Client: How does a binder cover a patch where greasy leucine and methionine side chains lie among glutamates and glutamines? That is the problem posed by this site on the regulatory protein ArsR from Fluviicola.

The target sequence: MGTSKIYPYSNQTLQLAQIAKSLGHPARITIIKYLFENHKATNESFQRITTLSKSTISKHIKELVLANLVYSDYREFEGNYYLKPEAGLLIEMLIQEINQ

The starting minibinder, 81 residues long: SVNLLDIRVTYKGKKYTLLEISNLMKAAAANGDEKALRELKRRLKKALRKNGVEPDPSVDWDKLTADEVMGQVYRAVKAAN

Predicted starting complex, target first:
Amino acid sequence: MGTSKIYPYSNQTLQLAQIAKSLGHPARITIIKYLFENHKATNESFQRITTLSKSTISKHIKELVLANLVYSDYREFEGNYYLKPEAGLLIEMLIQEINQ
Amino acid sequence: SVNLLDIRVTYKGKKYTLLEISNLMKAAAANGDEKALRELKRRLKKALRKNGVEPDPSVDWDKLTADEVMGQVYRAVKAAN
Repeated sequence: MGTSKIYPYSNQTLQLAQIAKSLGHPARITIIKYLFENHKATNESFQRITTLSKSTISKHIKELVLANLVYSDYREFEGNYYLKPEAGLLIEMLIQEINQ
Repeated sequence: SVNLLDIRVTYKGKKYTLLEISNLMKAAAANGDEKALRELKRRLKKALRKNGVEPDPSVDWDKLTADEVMGQVYRAVKAAN
């Protein structure tokens, strides 16, 4: 307040909100938890733990990739997915932002 | 415990949040500005130490991408808590 500008949110809050939005689905929570525990996974791994179809899993992975929480390494034959190295930090900052 | 939102990194006379420093490192890397990238990493380490957080001394940050450095920040903060 006090600036009288028309930007009510900081860039940090906007970025953290996009992280929160990307986590707003049970399947995506399940995928992220699996990656924290196992470091890498394939689409088939995610299908097994969620019991969702390949195409549905691909859509969820796309959301997490767009949010910069997950990436793929296509140099491997089967195509693995990984957490971005900073994913844990971003999630922790979101929690702290809400708890402030 | 360490509050990530309160950490400030001083660089070229200004104070930056962790997310801002991450973005500056990514920009330096994209521009091929290796000198700026090394200095940003050095300043980030200094800020962590001022907040009672010691990065893993076995990891050479000069060999890390900006994203990997931020992963090391998370690991160091988690270890401190």

Consultant: It has to bury nonpolar surface without stranding polar groups away from water. Every structure and every effect on binding discussed here is computed, not measured.

Client: Each step alters the best design so far. What comes of the binder substitution Gly71 to Arg, in helix 3?

Consultant: It is predicted to weaken binding, so glycine stays. Gly71 only grazes the target's Pro85 and Glu86. Arginine may not fit there, but this variant cannot be placed reliably on the target, so that remains a guess.

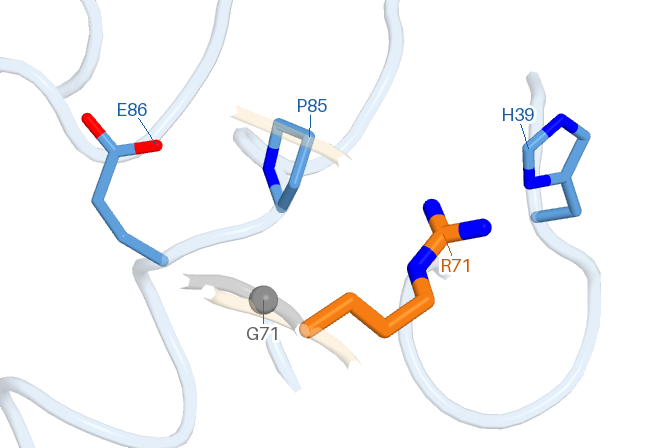
Gly71 to Arg, with the old residue gray, the new side chain orange, and the target's His39, Pro85 and Glu86 blue. In every panel, a dashed line is a polar contact in that particular model; a bond that most other predictions lack is treated as absent in the text.

Client: And Asp67 to Ser, in the same helix?

Consultant: That is computed to be favorable and is carried forward. Aspartate forms a salt bridge with the target's Lys84 but sits near its negatively charged Glu86. Serine keeps the contact with target Pro85 and hydrogen bonds to Glu86, so relief of repulsion probably outweighs the lost bridge. Elsewhere, binder Thr17 gains a hydrogen bond to target Gln12, and binder Leu18 meets target Met93.

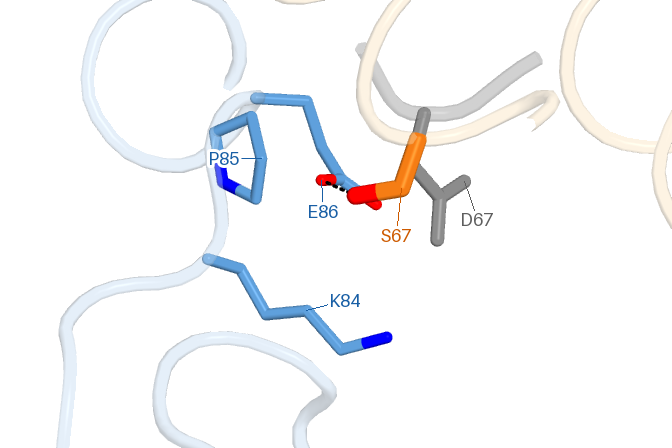
Asp67 to Ser, beside the target's Lys84, Pro85 and Glu86.

Client: What about Asn3 to Arg, in the binder's opening loop?

Consultant: It is predicted to strengthen binding and is kept. Asparagine brushes the target's Gln96, and arginine brushes Gln100 as well, which explains little. The loop may settle differently: binder Leu5 gains a backbone hydrogen bond to Gln96 while leaving target Met93, and binder Leu4 stops packing against Gln96.

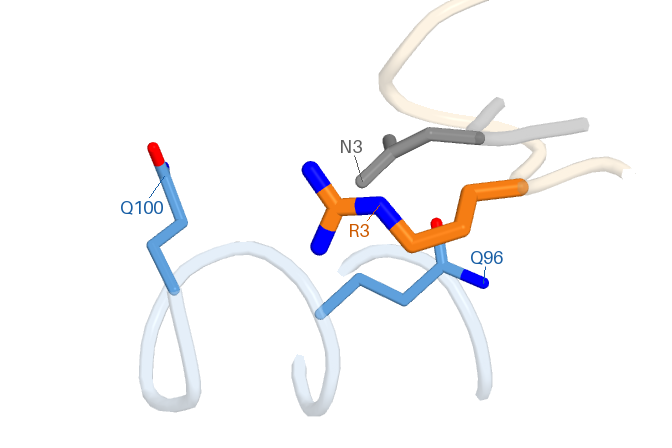
Asn3 to Arg, with the target's Gln96 and Gln100.

Client: Along that loop, Leu5 to Phe?

Consultant: Predicted binding is about the same, and leucine stays. Both residues lie against the target's Gln96, Glu97 and Gln100 and make the same backbone hydrogen bond, so the ring seems to add nothing.

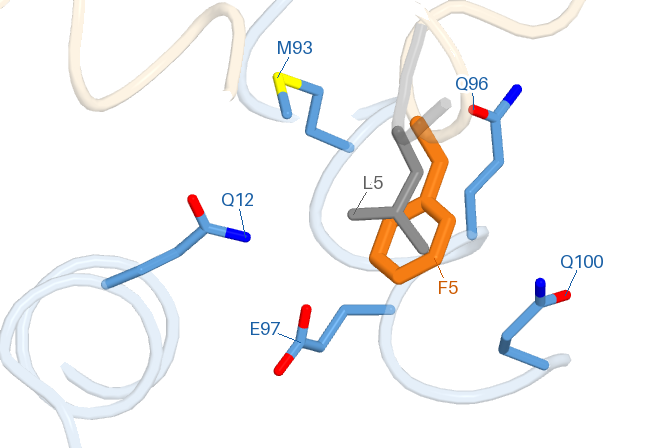
Leu5 to Phe, with target residues including Gln96, Glu97 and Gln100.

Client: Suppose the next step is the reversal Ser67 to Asp.

Consultant: It is computed to be strongly unfavorable, so serine remains. The salt bridge to the target's Lys84 returns, but like charges replace the hydrogen bond to its Glu86, and binder Lys26 loses its salt bridge to that glutamate. An acid here appears to cost more than it earns.

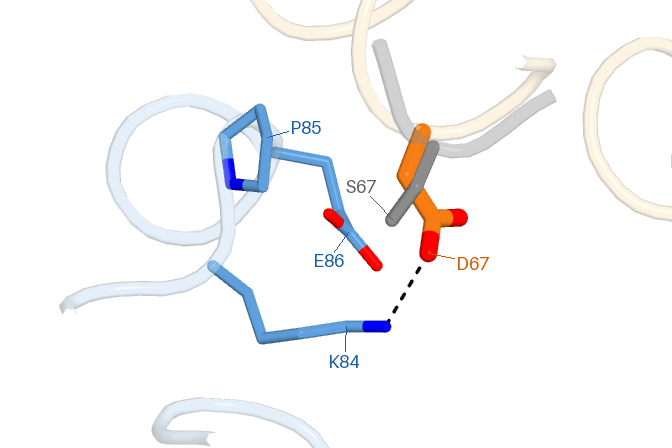
Ser67 to Asp, near the target's Lys84, Pro85 and Glu86.

Client: How does Tyr74 to Val fare, in helix 3?

Consultant: It is predicted to weaken binding greatly and is dropped. Tyrosine covers the target's Gly88, Leu89 and Glu92. Valine is probably too short to do so, though there is no trustworthy model of how this variant sits.

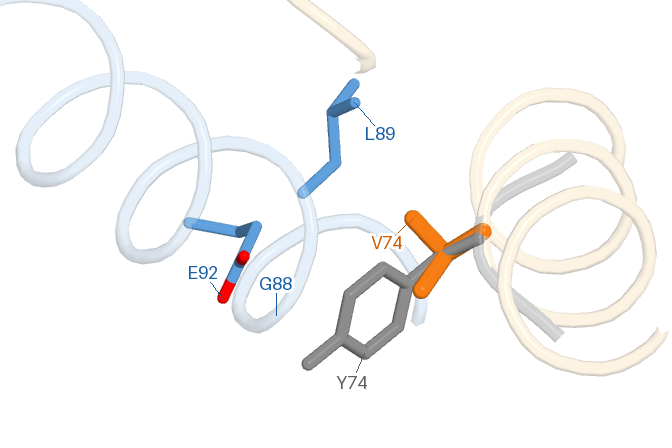
Tyr74 to Val, with the target's Gly88, Leu89 and Glu92.

Client: And Ser67 to Val?

Consultant: Serine stays, because valine is computed to be very unfavorable. It touches the target's Pro85 and Glu86 but has no hydroxyl to bond with the glutamate. This suggests that being uncharged is not enough here, and that serine's hydrogen bond or small size matters.

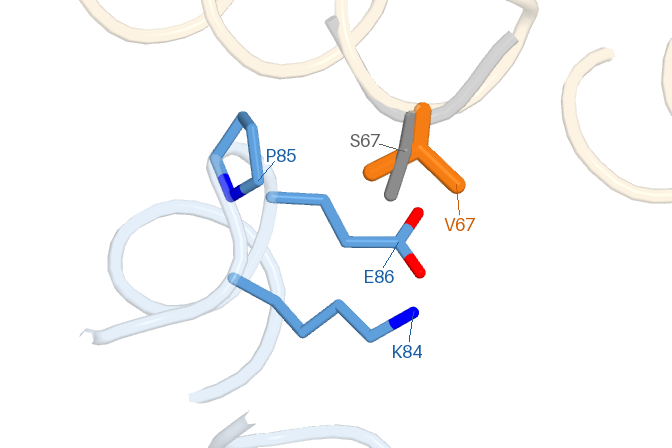
Ser67 to Val, alongside the target's Lys84, Pro85 and Glu86.

Client: What of its neighbor, Glu68 to Ile?

Consultant: The substitution is computed to be roughly neutral and is not adopted. Either side chain only skims the target's Pro85. Binder Tyr74 gains a hydrogen bond to target Glu92, without evident benefit.

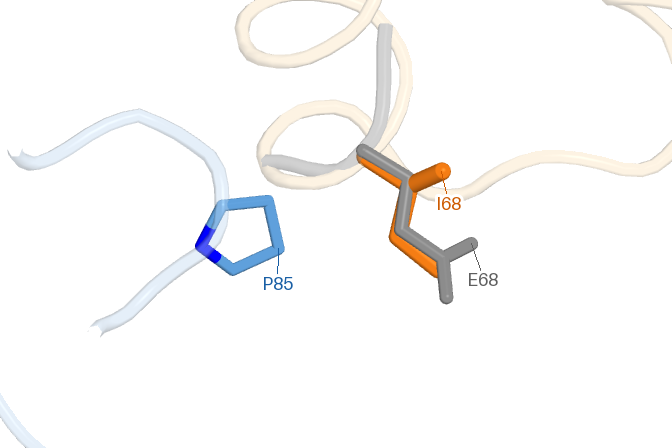
Glu68 to Ile, with the target's Pro85.

Client: Back in the loop, Arg3 to Lys?

Consultant: Predicted binding hardly moves, so arginine is retained. Lysine keeps the faint contact with the target's Gln96 and loses that with Gln100. Either long, positive side chain seems to serve.

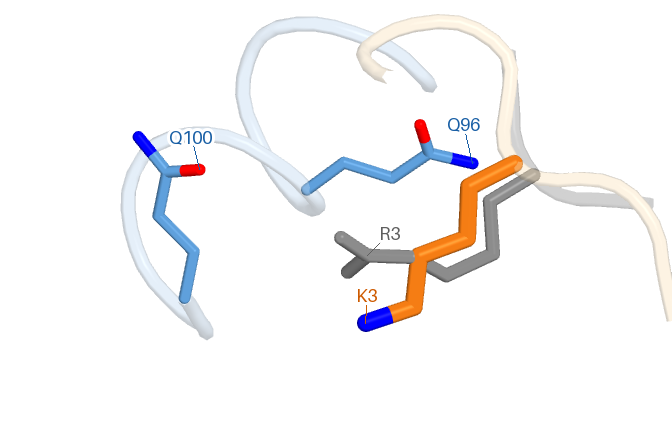
Arg3 to Lys, near the target's Gln96 and Gln100.

Client: What does Leu5 to Asn do?

Consultant: This step is predicted to strengthen binding and gives the best design so far. Leucine rests against the target's polar Gln96, Glu97 and Gln100. Asparagine keeps the backbone hydrogen bond to Gln96, lies against it and target Met93, and adds hydrogen bonds to Glu97 and the Met93 backbone. Its amide plausibly satisfies groups that a hydrocarbon cannot. Binder Arg3 also settles against Gln96.

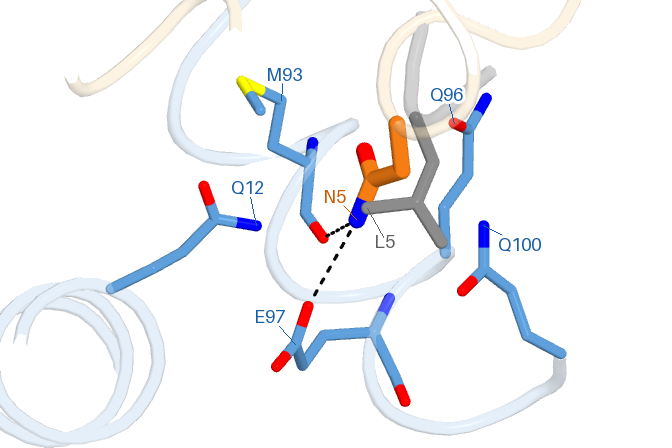
Leu5 to Asn, with target residues including Met93, Gln96 and Glu97.

Client: In helix 3, Gly71 to Leu?

Consultant: It is computed to be unfavorable and is set aside. Leucine presses on the target's Pro85, which glycine scarcely reaches, but binder Val73 loses contact with target Leu89. The added bulk may nudge the helix away.

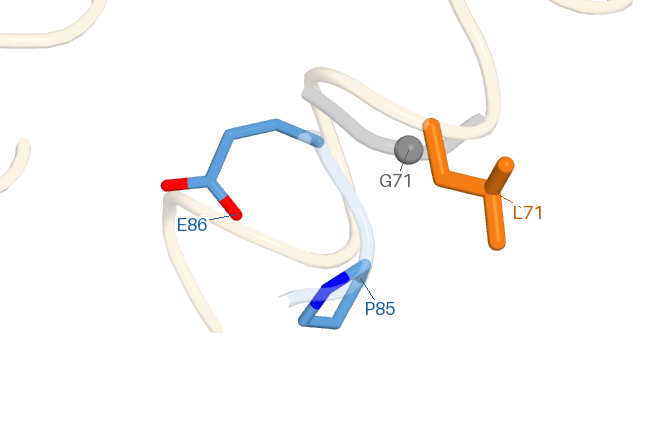
Gly71 to Leu, beside the target's Pro85 and Glu86.

Client: And Glu34 to Lys, in helix 2?

Consultant: No real change in binding is predicted, and glutamate stays. Neither residue makes lasting contact with the target, which probably explains why reversing the charge matters so little.

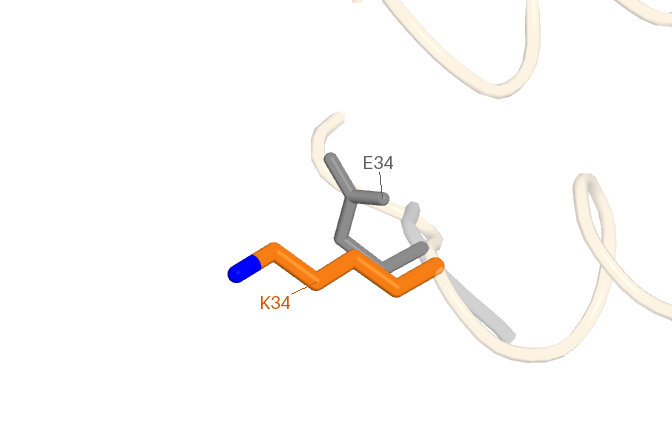
Glu34 to Lys, with no target residue near enough to draw.

Client: How about Gly71 to Met?

Consultant: Methionine is predicted to weaken binding, so glycine is kept. It turns a glancing touch on the target's Pro85 into fuller contact, yet fares poorly, as arginine and leucine do. Even a flexible side chain seems too large here.

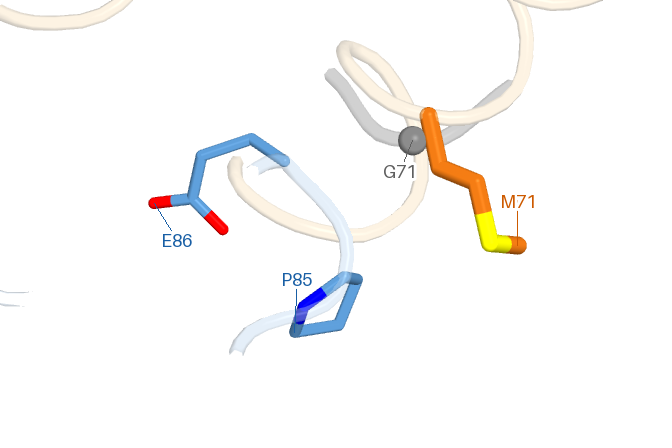
Gly71 to Met, with the target's Pro85 and Glu86.

Client: With Asn5 now in the binder, what about the reversal Arg3 to Asn?

Consultant: That is computed to be unfavorable, and arginine remains. Both residues lean on the target's Gln96, but their neighbors shift. Binder Asn5 loses its hold on target Gln96 and Glu97 and bonds to target Gln12, while binder Leu4 gains packing against Gln96. Position 3 may act by shaping the loop.

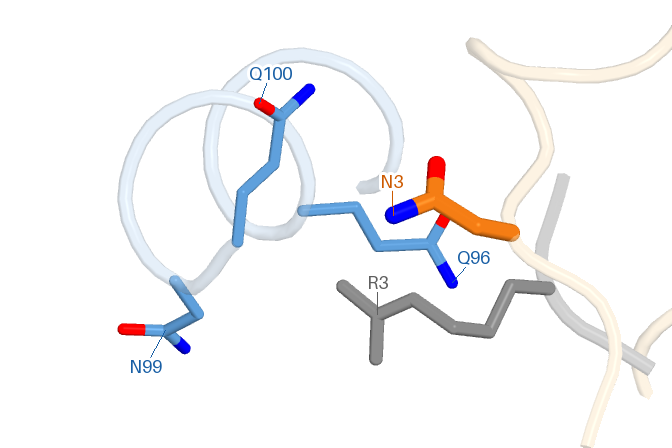
Arg3 to Asn, near the target's Gln96, Asn99 and Gln100.

Client: What follows from Leu19 to Asn, in helix 1?

Consultant: It is predicted to weaken binding sharply and is rejected. Leucine nestles among the target's Gln12, Gln15, Leu16 and Met93. Asparagine hydrogen bonds to Gln15 but packs only against Met93, and binder Ser67 slips off target Pro85. The new bond apparently cannot repay the lost nonpolar burial.

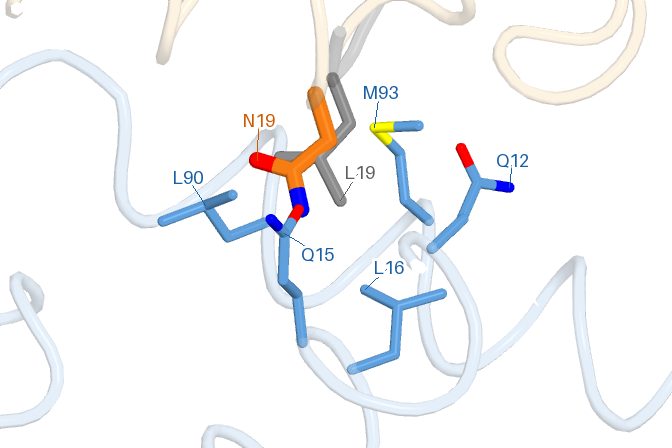
Leu19 to Asn, among the target's Gln12, Gln15, Leu16, Leu90 and Met93.

Client: And Leu4 to Tyr, in the opening loop?

Consultant: The computed effect is about neutral, so leucine stays. Tyrosine keeps the contacts with the target's Leu89 and Glu92 and the backbone hydrogen bond to Gln96, while its packing moves from target Met93 to Gln96. Binder Tyr74 loses contact with Glu92, and the gains and losses may cancel.

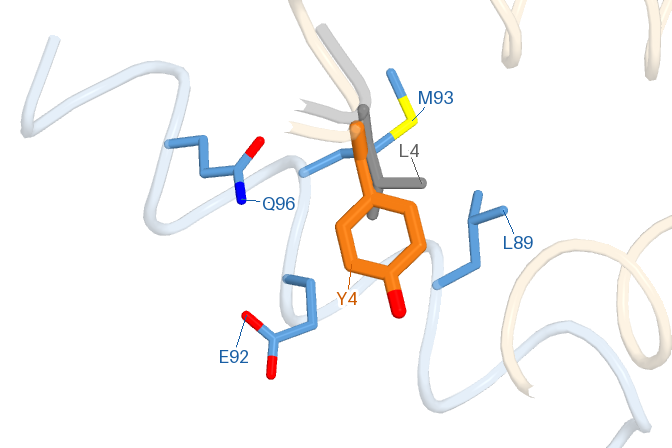
Leu4 to Tyr, with the target's Leu89, Glu92, Met93 and Gln96.

Client: In helix 1, Asn23 to Leu?

Consultant: This substitution is computed to be unfavorable and is not kept. Asparagine hydrogen bonds to the target's Gln15, whereas leucine merely brushes it. Losing that polar pairing is the likely cost.

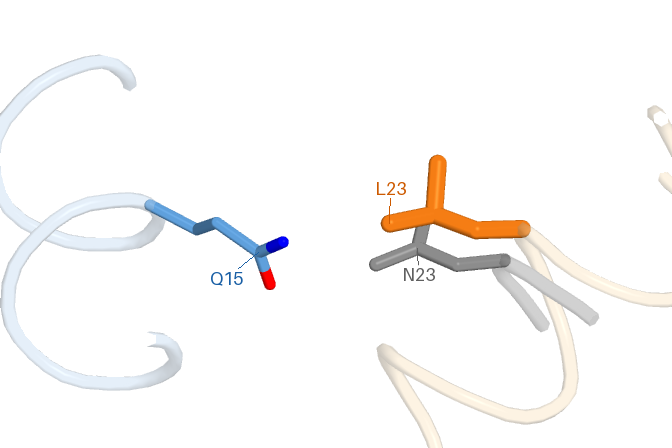
Asn23 to Leu, beside the target's Gln15.

Client: Which design is best overall?

Consultant: The one combining Asn3 to Arg, Leu5 to Asn and Asp67 to Ser. It is predicted to bind far more strongly than the start, and its interface is modelled with confidence.

Its sequence: SVRLNDIRVTYKGKKYTLLEISNLMKAAAANGDEKALRELKRRLKKALRKNGVEPDPSVDWDKLTASEVMGQVYRAVKAAN

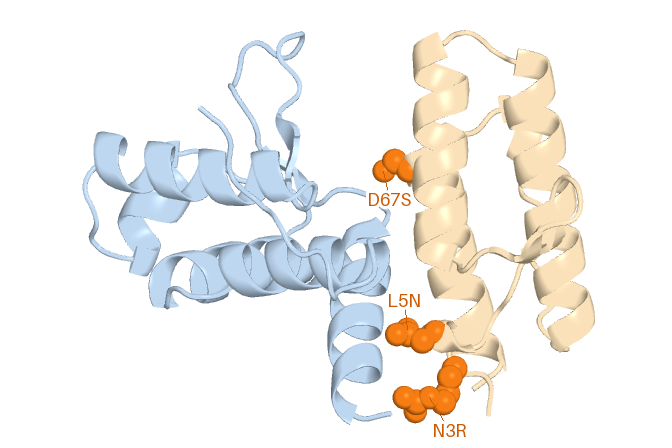
The final complex, with the target pale blue, the binder pale orange, and side chains that differ from the start as orange spheres.

Client: So what does this target want from a binder?

Consultant: The predictions favor a nonpolar center over the target's Leu89 and Met93, supplied by the binder's Leu4, Leu18, Leu19, Met70, Val73 and Tyr74. The strongest evidence is for a hydrophobic side chain at 19 and a large one at 74.

Around that center, they favor matched polar partners. The binder's Ser67 and Lys26 pair with target Glu86, its Asn5 with target Glu97 and the Met93 backbone, its Thr17 with target Gln12, and its Asn23 with target Gln15. A long, positive residue suits binder position 3, perhaps by helping the loop's backbone bond to target Gln96.

They disfavor aspartate or valine at binder position 67, bulk in place of Gly71, and leucine in place of the amides at 5 and 23. Leucine to asparagine is computed to help at 5 and to hurt badly at 19, so each side chain needs to suit the particular surface it faces.